# Reading a minibinder interface, mutant by mutant

The target is a DUF503 domain-containing protein from a Bacillota bacterium: MVIGVLEIQLYLHGVRSLKGKRSLLQPLLHKLRRKFNVSVLETGARDLWQRSEVAVVCAAATPALAHRELEAVLAFTQREPGLEISDYTLEII

The starting binder has 91 residues: MTKEELYELIENAASNFQADIKSAKGEGKEELIKKRAKRILIMAHLGISQLSDKEDKKVFLEFTKSLLEKVEGVSEEDKKEIIDRVAEAIN

The predicted pose of the binder on its target:
């Protein structure tokens, strides 16, 4: 059993309020939880309108399975309209 | 994950936090505290998400809190912030 941790830095295009940020961000987080076997939370930049730091965490039987799941999360997030991945880190522990 | 594995996960995260803080000197300590606090938050959130019973989640949170109370070299304000953020996962 290994733990995969994916930390994503997001830029949220055209967001003009914290309420607007949540309206864009919360649906993404719900989709990730529904579509993948992961735990998801905003870890930073919570008071900024156009930025978010998000952690996605999974428990997997092997490092390869953890890596594959988190790469799928990245690909899904990359396709979400209104946001851009500016950076990420992926760690297996 | 089993309940035992979740408790071991959070214990290891807190132990690593304490070890890093004890070895840190001078500049960079504040950034190390932020990094390790984020790791605690992430692991605690995972543990709570793996538990289905609300009472089990509360017990896990209290355990996490007790571990953080033992960590030296971190302000009570920083510790409280971590716990408040973990508690959000229960609700």
């Amino acid at each position: 059993m290994v733990i995969g941790v994916l930390e994503i830095q997001l830029y949220l295009h055209g967001v003009r309020s914290l309420k607007g940020k949540r309206s864009l961000l919360q649906p993404l987080l719900h989709k990730l939880r529904r579509k993948f076997n992961v735990s998801v939370l905003e870890t930073g930049a919570r008071d900024l309108w156009q930025r978010s730091e998000v952690a996605v965490v999974c428990a997997a039987a092997t490092p390869a399975l953890a890596h594959r799941e988190l790469e799928a999360v990245l690909a899904f997030t990359q396709r979400e309209p209104g946001l851009e991945i500016s950076d990420y880190t992926l760690e297996i522990i | 994950m089993t309940k035992e594995e979740l408790y071991e996960l959070i214990e290891n995260a807190a132990s690593n936090f304490q070890a890093d803080i004890k070895s840190a000197k001078g500049e960079g300590k504040e950034e190390l505290i932020k990094k390790r606090a984020k790791r605690i938050l992430i692991m605690a959130h995972l543990g709570i998400s793996q538990l289905s019973d609300k009472e089990d989640k509360k017990v896990f949170l209290e355990f996490t809190k007790s571990l953080l109370e033992k960590v030296e070299g971190v302000s009570e304000e920083d510790k409280k912030e971590i716990i408040d953020r973990v508690a959000e996962a229960i609700n």

The site lies across the target's β-strands, where hydrophobic I3, V5, L41, A55, V57 and I93 are accompanied by acidic E7, E53 and E91, with R46 on a loop. The binder faces it mainly with helix 3, plus part of helix 5.

All structures and binding outcomes here are computed predictions, not measurements. Each mutant is made from, and compared with, the best design so far, called the incumbent. Below, residues belong to the binder unless marked as the target's.

## 1. L9→G, R85→E, E88→Y

Q: L9 in helix 1 grazes target I3. In helix 5, R85 hydrogen-bonds to the backbone of target E42 and T43, and E88 forms a salt bridge with target R46. Do these mutations make the binder stick better?

A: No, predicted binding is far worse, with no reliable pose. Both helix 5 interactions probably go, and glycine may weaken helix 1.

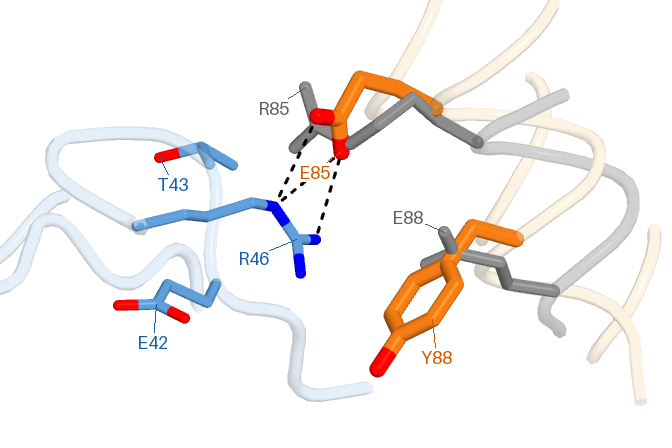
R85→E and E88→Y near target E42, T43 and R46, with old side chains gray, new ones orange and target residues blue. Each close-up shows one of several predicted models, with close polar atoms joined by dashes; the text goes by what most predictions agree on, which may be fewer bonds.

## 2. E81→N, R85→K

Q: In helix 5, E81 makes no lasting contact, while R85 lies against the like-charged target R46. Does this mutant gain or lose affinity?

A: It loses predicted affinity. Neither new residue holds the target, and E88's salt bridge and M43's contact with target I3 disappear. Lysine apparently cannot reproduce arginine's hydrogen bonding here.

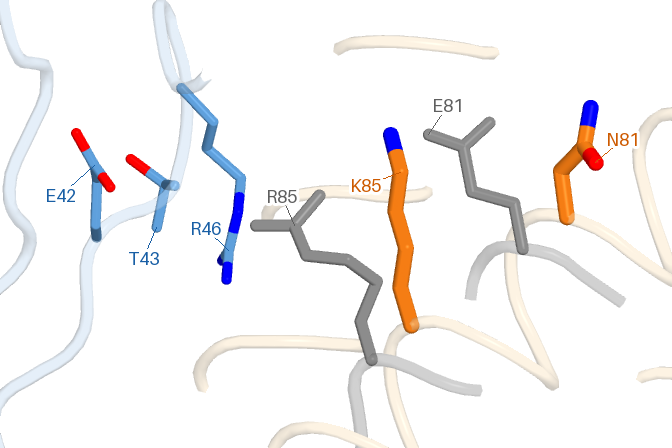
R85→K and E81→N with target E42, T43 and R46.

## 3. N16→E, A37→E

Q: Neither N16, in a loop, nor A37, in helix 3, steadily touches the target. Is this mutant worth pursuing?

A: Yes, it is predicted to bind better and becomes the incumbent. The glutamates make no steady contact either, so their effect is presumably indirect. L9 gains target M1, H45 a backbone hydrogen bond to target S39, and L46 target C58. The binder's M1 leaves target I3 and A59, and E88 loses its salt bridge.

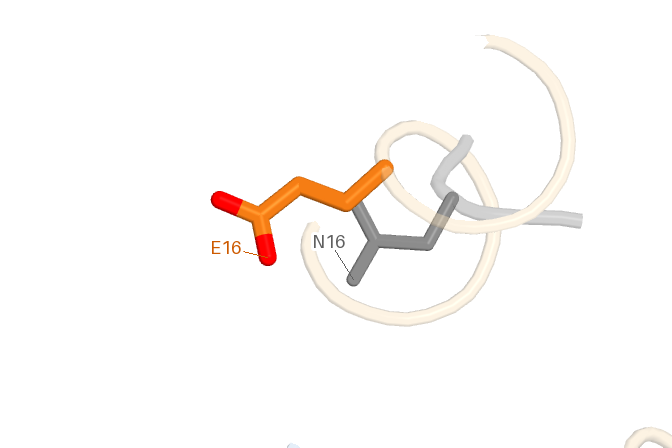
N16→E in the superposed binders, with no target residue close enough to draw.

## 4. L9→D, L41→K, I42→L

Q: L9 now touches target M1, V2 and I3. In helix 3, L41 meets the target's own L41, and I42 rests on target V5, T43, A55 and V57. Do these mutations compromise recognition?

A: Yes, severely in the prediction, which finds no dependable complex. Placing charges against hydrophobic surface is probably costly.

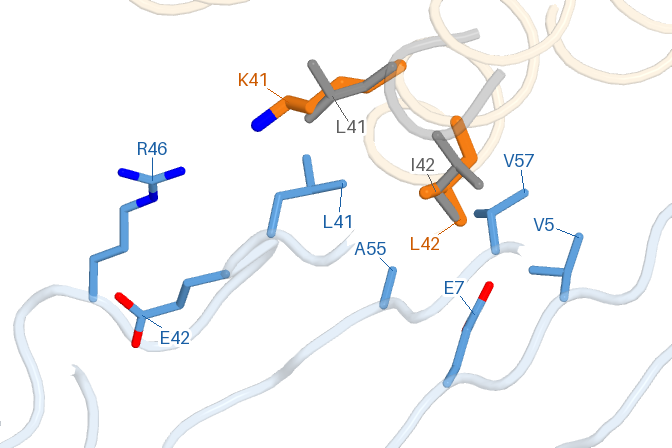
I42→L and L41→K with target V5, L41, A55 and V57.

## 5. A13→Q, I42→M

Q: A13 in helix 1 only brushes target I3, whereas I42 sits amid the site. Is this mutant likely to gain or lose affinity?

A: Likely neither; predicted affinity holds, and the incumbent stays. Q13 reaches target I3 and I93, and M42 keeps target V5, A55 and V57. L46 and S49 pack against target S39, but R39 loses its salt bridge to target E91. Gains and losses may cancel.

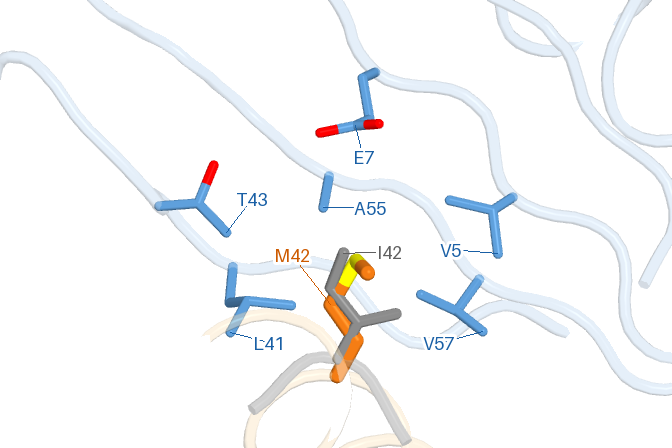
I42→M with target V5, T43, A55 and V57.

## 6. K38→M, L46→E

Q: In helix 3, K38 pairs with target E7 and E53, and L46 covers target I3, V57 and C58. Do these mutations tighten binding?

A: No, predicted binding falls sharply, and no convincing pose emerges. Methionine cannot form salt bridges, and glutamate likely suits the greasy patch poorly.

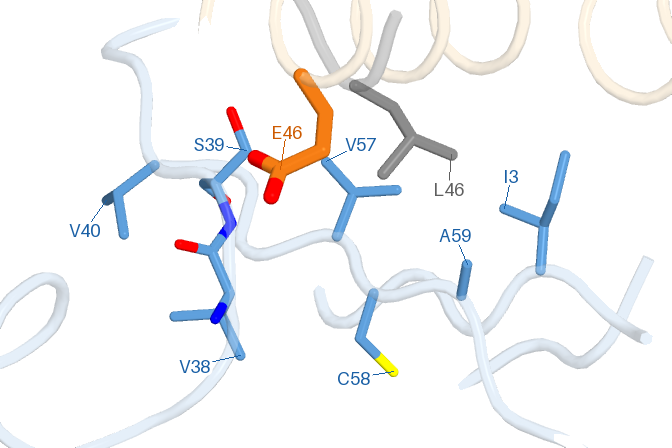
L46→E, superposed, near target I3, V57 and C58.

## 7. K35→A, R39→Y, K58→E

Q: K35 (helix 3) and K58 (helix 4) lack steady contacts; R39 (helix 3) pairs with target E91 and touches target I93. Is affinity gained or lost?

A: Much predicted affinity is lost, and the pose is uncertain. All three mutations remove positive charge, which may matter beside the target's glutamates.

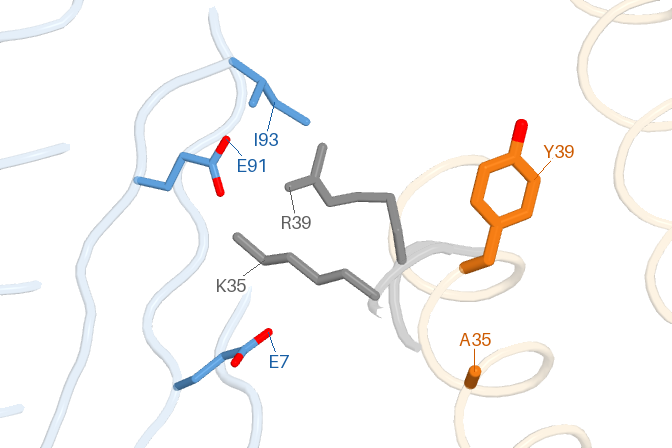
R39→Y and K35→A with target E7, E91 and I93.

## 8. R39→N, L41→I

Q: R39 reaches target E91, and L41 lies on target L41. Is this pair of mutations worth pursuing?

A: No, it is predicted to bind far worse, without a settled pose. Asparagine is short and neutral, and isoleucine's β-branch may fit differently from leucine.

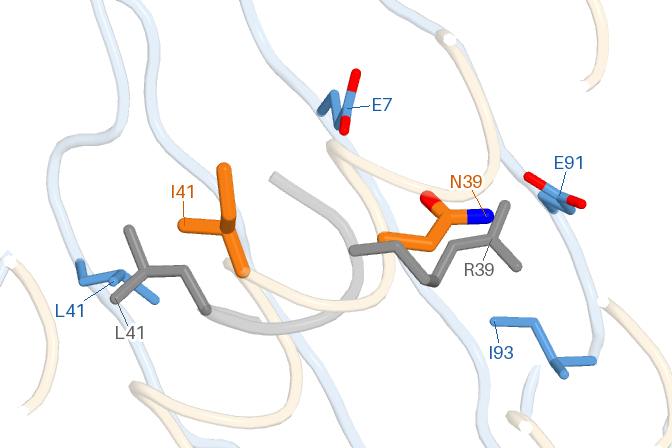
R39→N and L41→I with target L41, E91 and I93.

## 9. M1→F, L9→F

Q: The binder's M1, in the N-terminal loop, touches target M1, and L9 lies along target M1, V2 and I3. Do two phenylalanines compromise recognition?

A: Yes, predicted recognition suffers badly, leaving no trustworthy pose. Rigid rings may crowd this edge or disturb the binder's own packing.

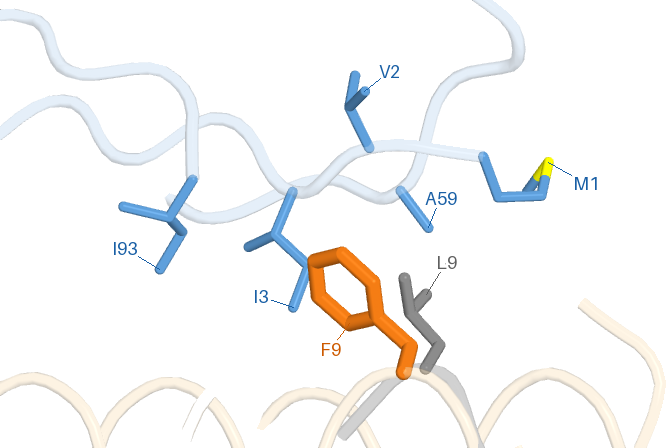
L9→F, superposed, near target M1, V2 and I3.

## 10. K38→N, S49→H

Q: K38 leans on target T43 besides forming its salt bridges, and S49 in helix 3 skims target S39. Is a gain or loss likely?

A: A large loss is predicted, with no clear docking. Asparagine lacks lysine's charge and reach, though histidine's bulk could also contribute.

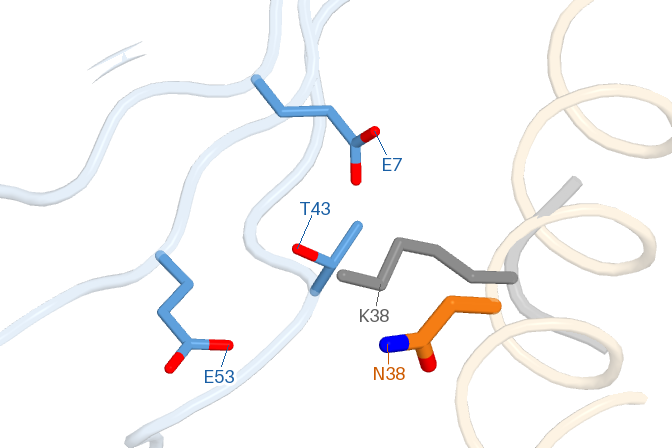
K38→N with target E7, T43 and E53.

## 11. K35→N, L46→W, R85→D

Q: K35 has no steady partner, L46 covers target I3 and V57, and R85 contacts target E42 and R46. Does this mutant stick better?

A: No, modelled binding is much worse, and no firm pose appears. Tryptophan may be oversized, and aspartate's potential attraction to target R46 brings no rescue.

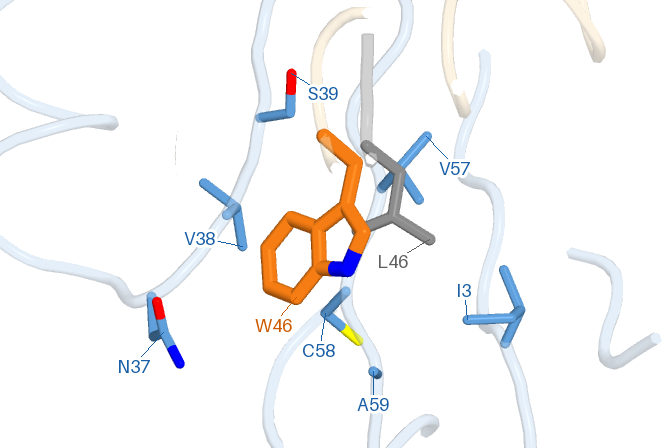
L46→W with target I3, S39, V57 and C58.

## 12. L41→F, I42→W, L46→Y

Q: These aliphatic residues of helix 3 cover target L41, A55, V57 and their neighbours. Do aromatics gain or lose affinity?

A: They lose heavily in the prediction, which cannot place the binder reliably. Together the rings probably hold the helix off the sheet.

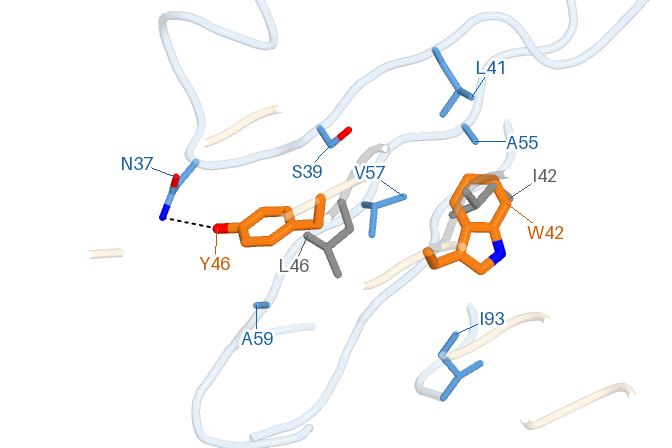
I42→W and L46→Y with target L41, A55 and V57.

## 13. L41→T, S49→V

Q: L41 packs against target L41, while S49 hardly reaches target S39. Is this mutant worth pursuing?

A: No, it is expected to bind far worse. T41 and V49 only graze those partners. L9 loses target M1, I42 loses target V5, and H45 loses its backbone hydrogen bond to target S39. Threonine seems too short to seat the helix.

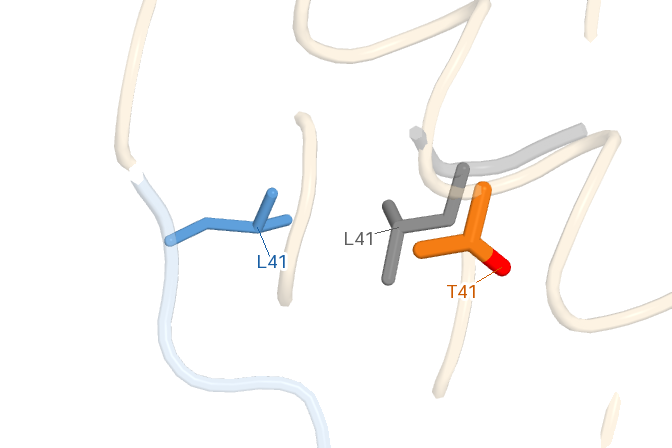
L41→T beside target L41.

## 14. K35→E, I42→A

Q: K35 makes no stable contact, while I42 spans target V5, T43, A55 and V57. Do these mutations compromise recognition?

A: Yes, predicted recognition collapses, with no credible pose. Alanine probably leaves a hollow that isoleucine or methionine can fill.

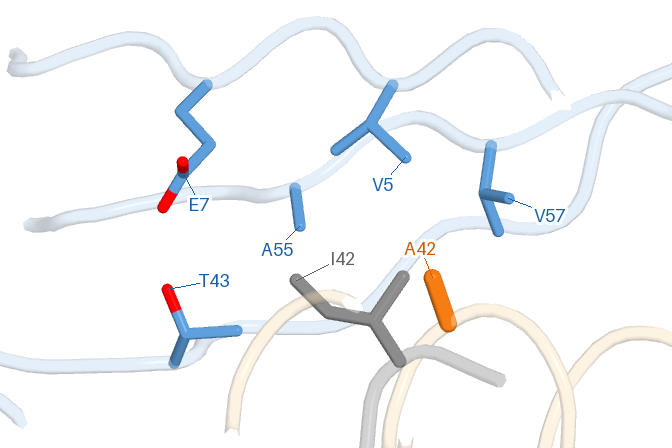
I42→A, superposed, near target V5, T43, A55 and V57.

## 15. R39→G, L41→F

Q: R39 contacts target E91 and I93, and L41 contacts target L41. Is affinity likely to rise or fall?

A: It is predicted to fall steeply, and the binder's placement is unresolved. Glycine gives up the salt bridge and may loosen helix 3, so the phenylalanine cannot be judged separately.

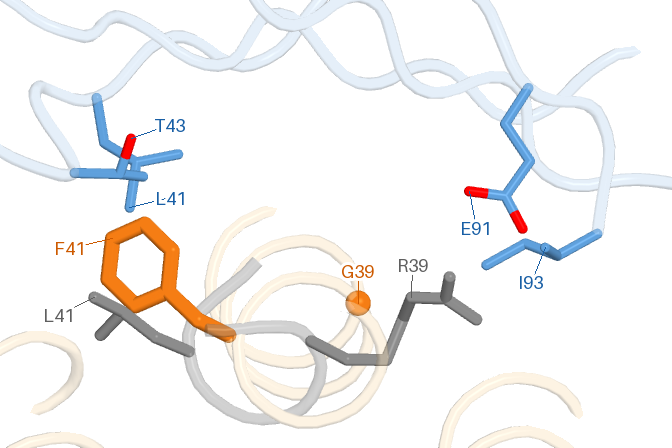
R39→G and L41→F, superposed, near target L41, E91 and I93.

## 16. K38→R, L46→I, R85→Q

Q: K38 pairs with target E7 and E53, L46 touches target I3, V57 and C58, and R85 hydrogen-bonds to the backbone of target E42. Do these fairly conservative mutations improve binding?

A: No, computed binding is far worse, with no assured pose. The old contacts offer no clear explanation, though side-chain shape may matter.

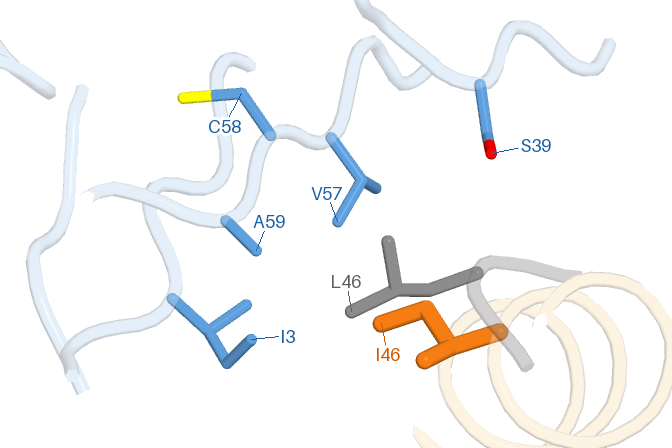
L46→I with target I3, V57 and C58.

## 17. L46→F, V71→M, R85→I

Q: L46 lies on the patch around target V57, V71 sits in a loop without steady contact, and R85 adjoins target R46. Does this mutant gain or lose affinity?

A: It gains predicted affinity and becomes the incumbent. F46 packs against target I3 and V57, I85 against target L41 and R46, and M71 makes no steady contact. The binder's M1 trades target M1 for I3, L41 adds target T43, and I42 adds target E7; L9 loses target M1, and R39 loses target I93.

Phenylalanine plausibly fits the patch, while isoleucine replaces a like-charge encounter with hydrophobic packing. No mutation can be credited alone.

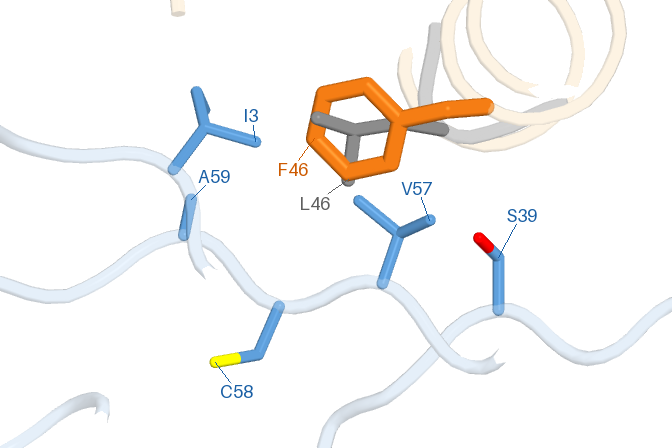
L46→F with target I3, V57 and C58.

## 18. R39→K, F46→W, I85→L

Q: R39 pairs with target E91, F46 covers target I3 and V57, and I85 touches target L41 and R46. Are these close substitutes worth pursuing?

A: No, predicted binding is far worse. K39 and W46 keep the same partners, while L85 retains only target R46. That small difference hardly explains so large a drop.

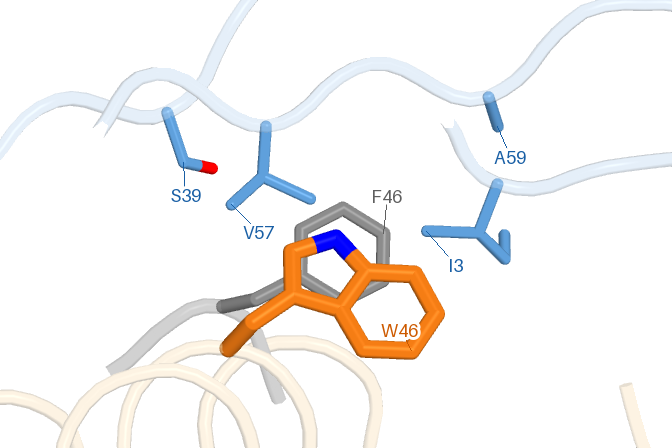
F46→W with target I3, S39 and V57.

## 19. L9→M, K38→V

Q: L9 now just grazes target I3 and I93, and K38 still pairs with target E7 and E53. Do these mutations compromise recognition?

A: Yes, greatly in the model, which yields no secure pose. Losing lysine's salt bridges is the likelier cause.

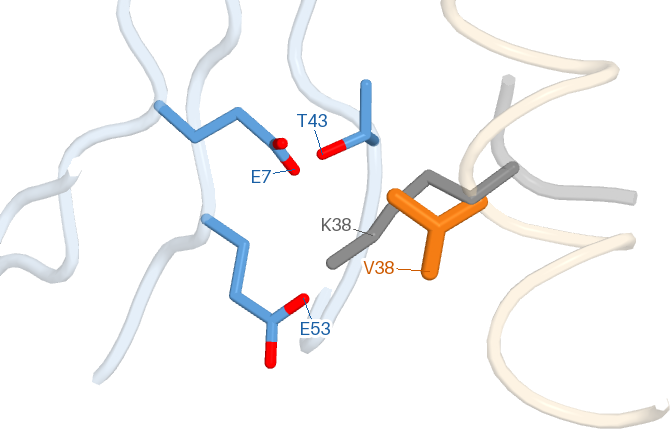
K38→V, superposed, near target E7, T43 and E53.

## What the target wants

The best design is mutant 17, carrying N16→E, A37→E, L46→F, V71→M and R85→I: MTKEELYELIENAASEFQADIKSAKGEGKEELIKKREKRILIMAHFGISQLSDKEDKKVFLEFTKSLLEKMEGVSEEDKKEIIDIVAEAIN

Its modelled interface is confident, and it is predicted to bind far better than the start.

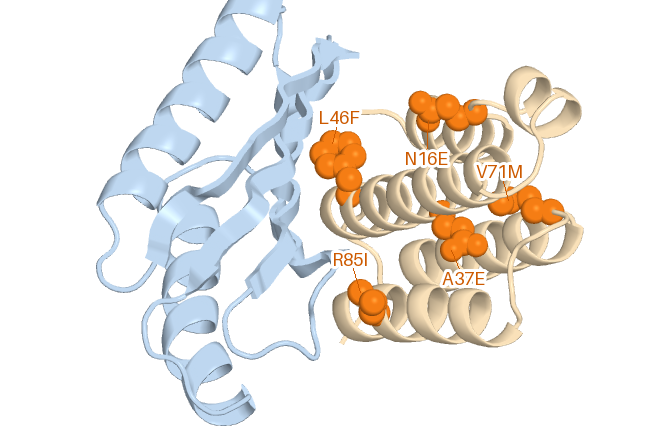
The final complex, with the target pale blue, the binder pale orange and side chains that differ from the start as orange spheres.

The predictions favor a hydrophobic face on helix 3: leucine at 41 against target L41 and T43, isoleucine (or perhaps methionine) at 42 over target T43 and A55, and phenylalanine at 46 on target I3 and V57. H45 and I85 also cover target L41. Beside this face, they favor positive charges, with K38 meeting target E7 and E53, and R39 meeting target E91.

They disfavor charges on the hydrophobic face, small residues at 41 or 42, tryptophan at 42 or 46, and replacing L9, K38 or R39. Every mutant combines several mutations, so these preferences remain inferences.